User: The target is a rhodanese domain-containing protein: MSHVLSTGLASPMDASAFFEAQLRFRTDPADLAADLLEKEERIVVIDTRSAQHYRLGHIPGAVSFPHGSMNQATTATLARDKVYVCYCDGIGCNGSTQGAYKLAALGFQVKELIGGLHWWRQDGFAVALGEDAGVLLEGGMTCGY
The starting minibinder is: GREDFASEEDYLVYLVRAKFLRYMQRRYGSDLTVSEAEAREFIRAAREKRSPGESDEQFALRVFLPLLIAWKRRNQ

Computed backbone of the complex, before any changes:
């Protein structure tokens, strides 16, 4: 008896559709960092964790918006022409998936950051503290990069 | 480590190319990376603005992002 197979299998067609969609709905730390470096105004980074976790360290420029707080009223002022990149801590945290789902159900454009804050740190990108926007790269330059 | 390289610039080329390789492997499953010449070009362009306390790893990361952006523009 297979433990892997005990949860069943999707058809090849359903599996293909699911994994193709992930290519469109997810992004990675390097692509996000590139957009932040270029100050891409169409991207809004959403920290879907608790406000306390946000203050303990967050992606520079991220907006604190716990997924448990998302509803029609709390999202009423969000611009519809932005793409909301949701993140959580990483492996074992489903908050970014829940946040992306809730925002998408309300009609917002979304992506999920693969690896969350964990992969962000592993790639060497800086983390902001408290309510600070922070800087993308530690030891940063006064001009350009 | 750094001691395995004849110059600081050679080490920085290695670090930048390693970061680009990691990106290519994660994103595309590819073992390709940028040429030494292109990495060196971007390193030299960025070196004059390097902060006194910036480590080689931090500097290489700061070079990597513009290099990645340039590569993406060529390959769309």
């Amino acid at each position: 008896m297979s433990h892997v197979l005990s949860t069943g299998l999707a058809s090849p067609m359903d599996a293909s559709a699911f994994f193709e969609a992930q290519l469109r709905f997810r992004t990675d730390p390097a692509d996000l960092a590139a957009d932040l470096l270029e100050k891409e105004e169409r991207i809004v980074v959403i920290d879907t964790r608790s406000a306390q976790h946000y203050r303990l360290g967050h992606i520079p420029g991220a907006v604190s918006f716990p997924h448990g707080s998302m509803n029609q009223a709390t999202t009423a002022t969000l611009a519809r022409d932005k793409v909301y990149v949701c993140y959580c801590d990483g492996i074992g945290c489903n908050g970014s998936t829940q946040g992306a789902y809730k925002l998408a159900a309300l009609g917002f454009q979304v992506k999920e950051l693969i690896g969350g804050l964990h992969w962000w740190r592993q790639d060497g990108f800086a983390v902001a503290l408290g309510e600070d926007a922070g800087v993308l790269l530690e030891g940063g330059m006064t001009c350009g990069y | 480590g750094r001691e395995d390289f004849a110059s600081e610039e050679d080490y920085l080329v290695y670090l930048v190319r390693a970061k680009f390789l990691r990106y290519m492997q994660r994103r595309y499953g590819s073992d390709l990376t940028v040429s030494e010449a292109e990495a060196r070009e971007f390193i030299r362009a960025a070196r004059e603005k390097r902060s006194p306390g910036e480590s080689d790893e931090q500097f290489a990361l700061r070079v990597f992002l513009p290099l990645l952006i340039a590569w993406k523009r060529r390959n769309q």
What is the site like?

Reply: The target offers nonpolar side chains such as Ala30, Leu37 and Phe125, acidic ones such as Asp31, Glu38 and Asp123, and a loop around Gly139. All structures and binding changes here come from a computational model, not from measurement.

User: Trial 1 makes Y23V and R26F. Binder Tyr23 touches target Ala30 and hydrogen-bonds to Asp31, while binder Arg26 rests against Trp119 and forms a salt bridge with Asp123. What happens?

Reply: The pair is predicted to impair binding severely, and no reliable pose emerges. Neither replacement can make those polar bonds, though their effects cannot be separated.

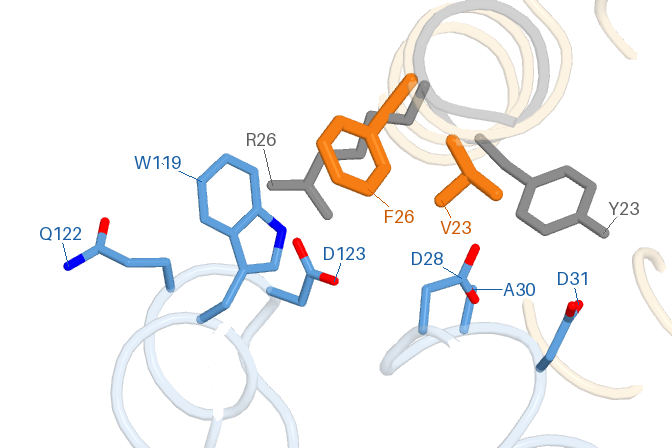
Y23V and R26F near target Ala30, Asp31, Trp119 and Asp123, with old side chains gray, new ones orange and target residues blue. Throughout, dashed lines are the polar contacts of just the one model drawn; the text goes by what most predictions agree on, which may be fewer bonds.

User: And Y23F alone, at the binder tyrosine that bonds to target Asp31?

Reply: It is predicted to be very harmful, leaving the pose uncertain. Phenylalanine keeps the ring and lacks only the hydroxyl, so that hydrogen bond probably matters.

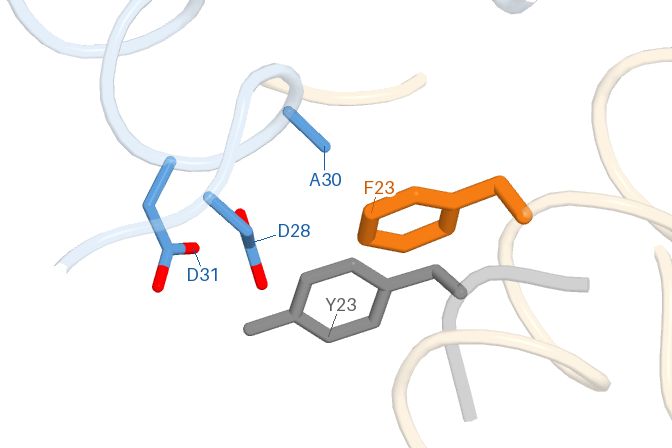
Y23F beside target Asp28, Ala30 and Asp31.

User: Binder Leu65, on helix 3, nestles among target Ala33, Leu37, Phe125 and Leu137. What does L65F do?

Reply: This variant is predicted to bind far more weakly, with no trustworthy placement. The patch is nonpolar, but may lack room for a ring.

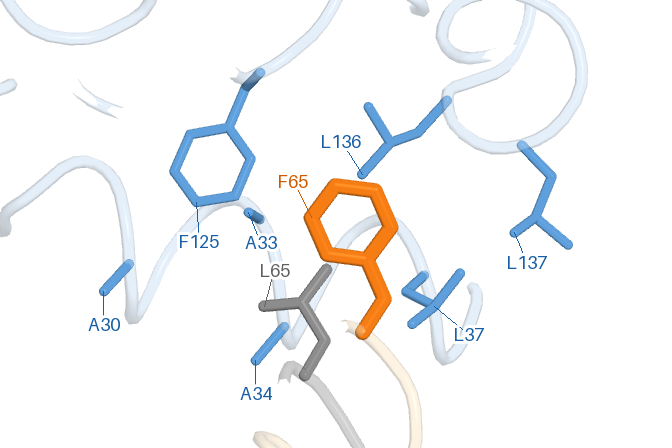
L65F among target Ala33, Leu37, Phe125 and Leu137.

User: Trial 4 combines R27H and F64M. Binder Arg27 pairs with target Asp31, and binder Phe64 covers Ala30.

Reply: Together they are predicted to destabilize the complex greatly, and the binder finds no convincing position. Histidine, short and mostly neutral, probably replaces the salt bridge poorly, but losing the Phe64 ring could also contribute.

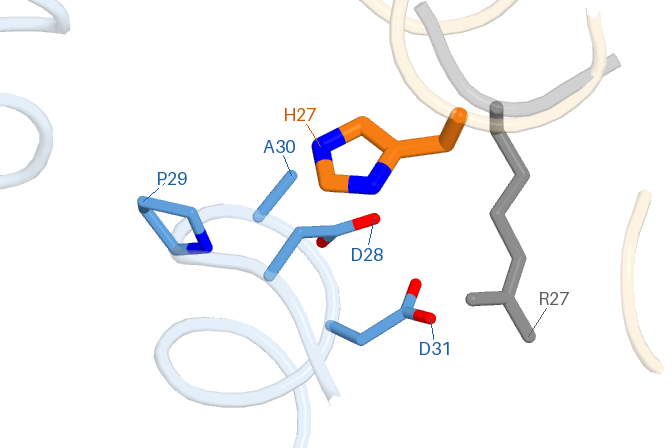
R27H, overlaid on the earlier pose, near target Asp28 and Asp31.

User: What about L65Y with P66R? Binder Leu65 sits in that nonpolar patch, and Pro66 touches target Leu37.

Reply: They are predicted to be very harmful, without a dependable pose. Tyrosine may crowd the patch as phenylalanine seems to, though arginine's share is unknown.

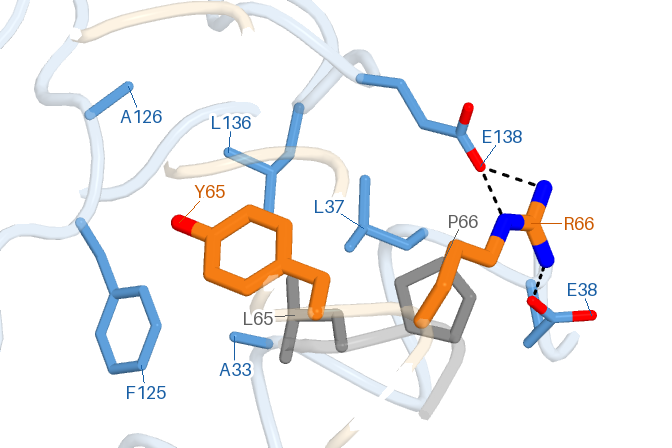
L65Y and P66R near target Ala33, Leu37, Glu38 and Phe125.

User: Trial 6 pairs R27H with R62H. Binder Arg27 bridges to target Asp31, and binder Arg62 lies along Leu137.

Reply: This design is predicted to bind much more weakly, and its placement is unresolved. Both His27 variants fare badly, which casts suspicion on that edit without isolating it.

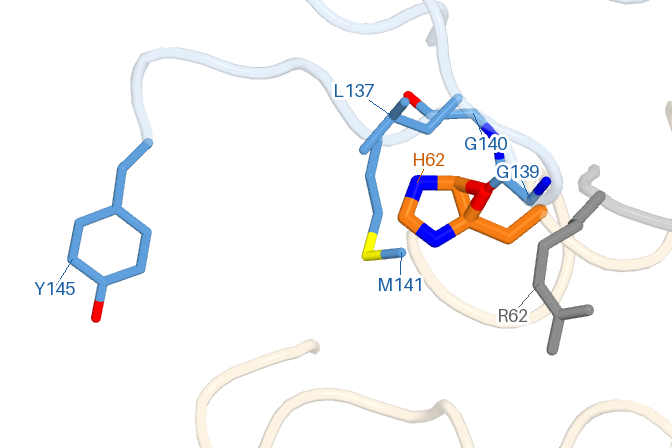
R62H near target Leu137, Gly139 and Met141.

User: How does R27K affect that salt bridge to target Asp31?

Reply: It is predicted to improve binding, and this design becomes the running best. Binder Lys27 pairs with Asp28 as well as Asp31, so its flexible, charged tip may sit well between the acids.

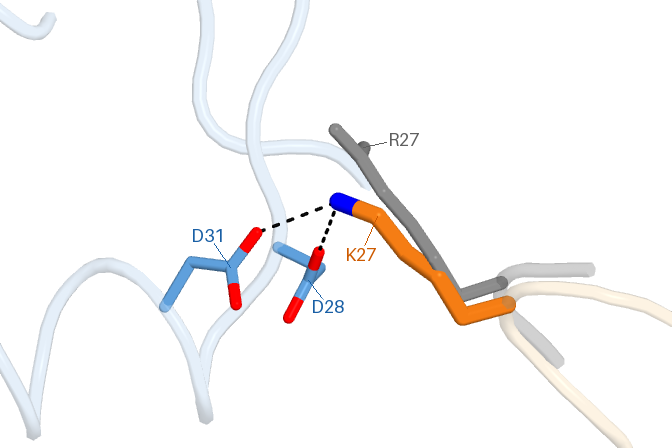
R27K with target Asp28 and Asp31.

User: Trial 8 makes S51L and E54Q in a binder loop. Ser51 hydrogen-bonds to the target's Gly139 backbone and touches Met141, while Glu54 meets Gly139.

Reply: The combination is predicted to impair binding sharply. Leu51 only grazes Gly139, and Gln54 holds no lasting contact. Binder Arg22 also loses its salt bridge to target Asp123, and binder Phe64 leaves Ala30. Leucine cannot supply serine's hydrogen bond, which may matter in this setting.

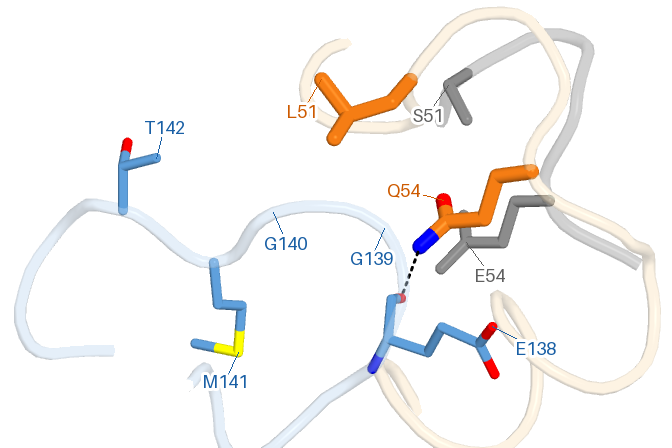
S51L and E54Q along target Glu138 to Thr142.

User: And K49L with P66V? Binder Lys49, on helix 2, contacts target Met141, and binder Pro66 contacts Leu37.

Reply: These are predicted to stabilize the complex, and both join the running best. Yet Leu49 has no persistent target contact, Val66 just brushes Leu37, and binder Ser51 and Glu54 let go of Gly139. The contacts don't explain the gain. Removing a proline might steady helix 3, but neither edit is tested alone.

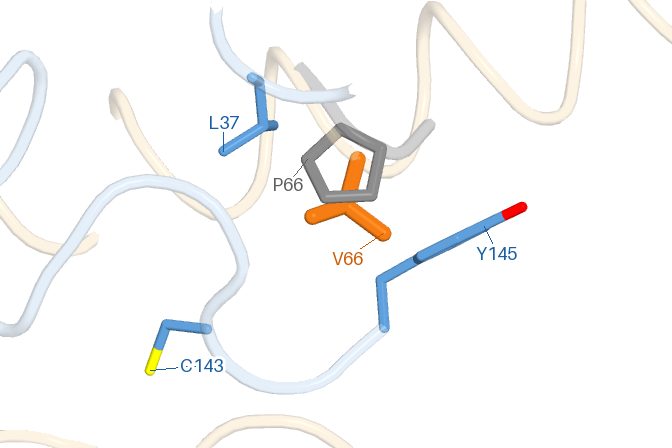
P66V near target Leu37, Cys143 and Tyr145.

User: Binder Glu54 now only skims target Glu138. What comes of E54H?

Reply: It is predicted to be harmless but no improvement, so it is not kept. His54 lies against Glu138 and Gly139 and hydrogen-bonds to their backbone, showing that added contacts need not bring a gain.

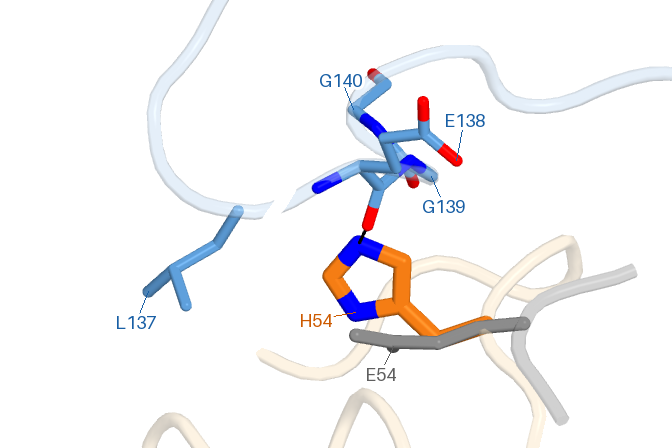
E54H beside target Glu138 and Gly139.

User: Trial 11 is L61Y. Binder Leu61 fits against target Gly124, Phe125 and Leu137.

Reply: That is predicted to destabilize the complex greatly. The pose shifts, with Tyr61 touching Phe125 and Ala126 and bonding to the Ala126 backbone. Helix 1 gains contacts, but binder Tyr23 loses its bond to Asp31, Phe64 leaves Ala30, and Leu65 leaves Ala33. The ring probably needs more space than the original arrangement allows.

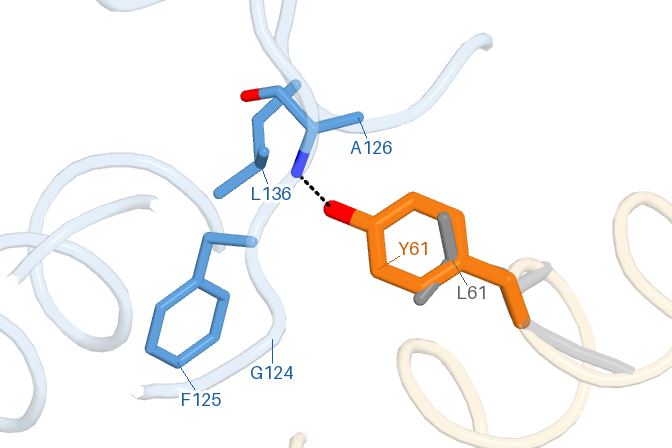
L61Y near target Gly124, Phe125 and Ala126, with the old binder overlaid on the new pose.

User: What about E54Q alone, where the binder's glutamate skims target Glu138?

Reply: This version is predicted to bind more tightly and becomes the running best. Gln54 settles against Gly139 and Gly140, and binder Gln58 gains backbone hydrogen bonds to Gly124 and Glu138, although Leu65 loses Leu137. Removing a negative charge near Glu138 may help, but histidine does that without benefit, so glutamine's shape probably counts too.

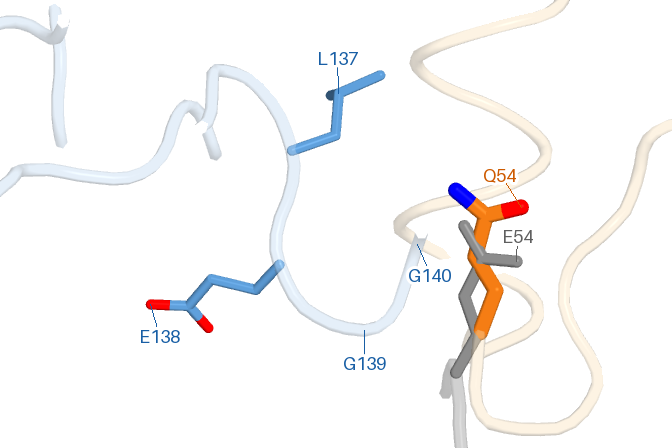
E54Q beside target Glu138, Gly139 and Gly140.

User: Trial 13 combines Q58Y and L61F. Binder Gln58 makes those backbone bonds, and Leu61 contacts target Gly124, Phe125 and Leu137.

Reply: They are predicted to be severely harmful, and no credible pose results. Losing the amide, crowding position 61 with another ring, or both could be responsible.

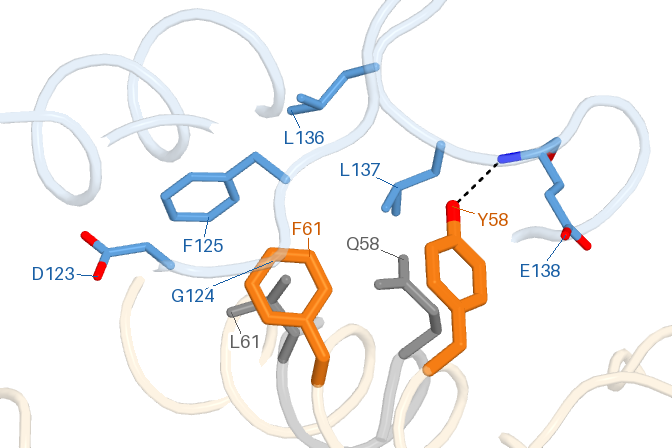
Q58Y and L61F near target Gly124, Phe125, Leu137 and Glu138.

User: Binder Ser51 now rests against target Gly140. How does S51L fare alone?

Reply: It is predicted to leave binding about the same and is not kept. Leu51 touches Gly139, while binder Pro52 and Gln54 gain hydrogen bonds to the backbone of Gly140 and Glu138, respectively. Unlike in trial 8, serine has no hydrogen bond to lose, which may explain the tolerance.

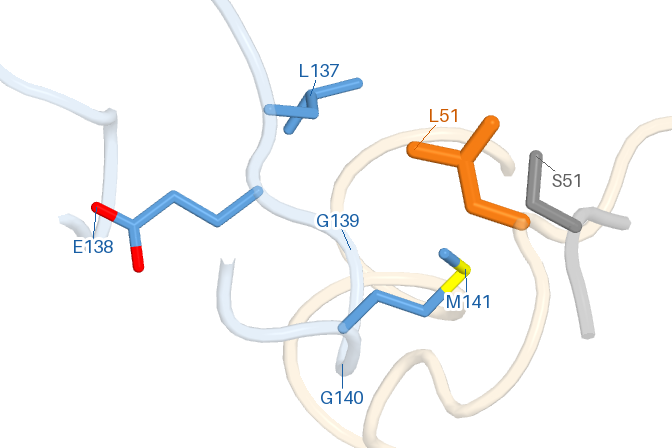
S51L beside target Gly139 and Gly140.

User: And Q25R with K27R? Binder Gln25, on helix 1, has no stable target contact, while Lys27 pairs with Asp28 and Asp31.

Reply: The predicted effect is neutral, so the running best stands. Arg25 stays clear of the target, Arg27 pairs only with Asp31, and binder Arg22 gains contact with Asp123. Arg25 might offset giving up lysine, but that is uncertain.

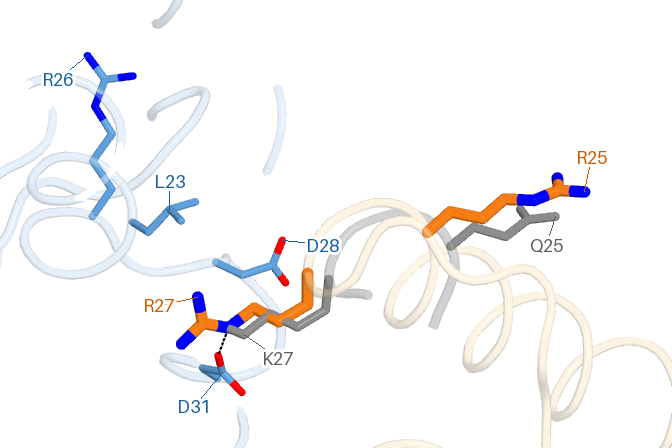
Q25R and K27R near target Asp28 and Asp31.

User: Trial 16 joins Q25R with S51L. Binder Gln25 makes no steady contact, and Ser51 touches target Gly140.

Reply: The pair is predicted to be helpful, and both are kept. Leu51 meets Gly139, binder Gln54 bonds to the Glu138 backbone, and binder Leu65 reaches Ala30. Since S51L alone is neutral, Arg25 appears to contribute, though it still makes no lasting contact. Longer-range attraction to this acidic site is one possibility.

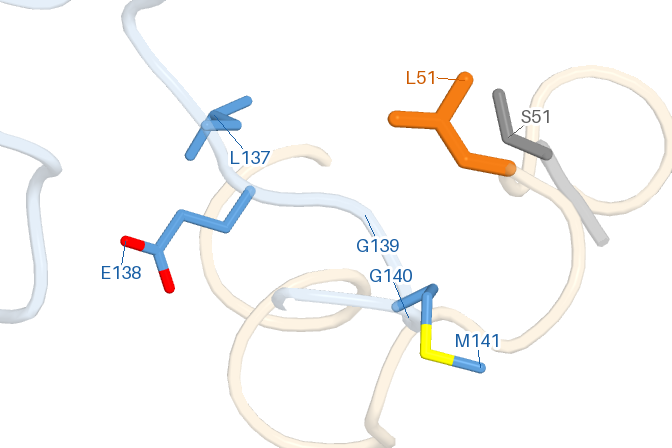
S51L along target Leu137 to Met141.

User: Which design is best overall?

Reply: The one from trial 16, carrying Q25R, R27K, K49L, S51L, E54Q and P66V. It has a confidently modelled interface and is predicted to bind far more tightly than the start.

Its sequence is: GREDFASEEDYLVYLVRAKFLRYMRRKYGSDLTVSEAEAREFIRAARELRLPGQSDEQFALRVFLVLLIAWKRRNQ

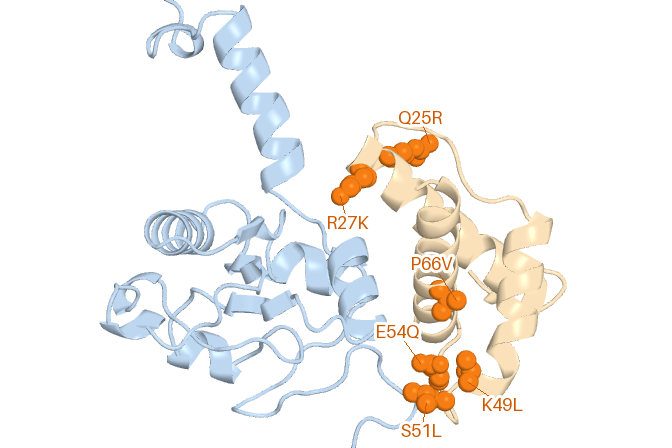
The final complex, with the target pale blue, the binder pale orange and the changed side chains as orange spheres.

User: What does this target want from a binder?

Reply: The predictions favor a nonpolar center bordered by positive charges. Binder Leu61 and Leu65 cover the target patch around Phe125, flanked by Phe64 and Leu68 on Ala30, and Ile69 on Ala34.

Around them, binder Arg22 and Arg26 pair with target Asp123, Lys27 with Asp28 and Asp31, Lys72 with Asp31, and Arg73 with Glu38, though most of these are not tested individually. Binder Tyr23 supplies a hydroxyl to Asp31, and the neutral amides of Gln54 and Gln58 suit the target's exposed loop backbone.

The predictions argue against aromatic rings at binder positions 61 and 65, removing the Tyr23 hydroxyl, and probably histidine at 27. Loop edits need judging in context: Leu51 and Gln54 are predicted to be very harmful together in an earlier background, yet both appear in the best design.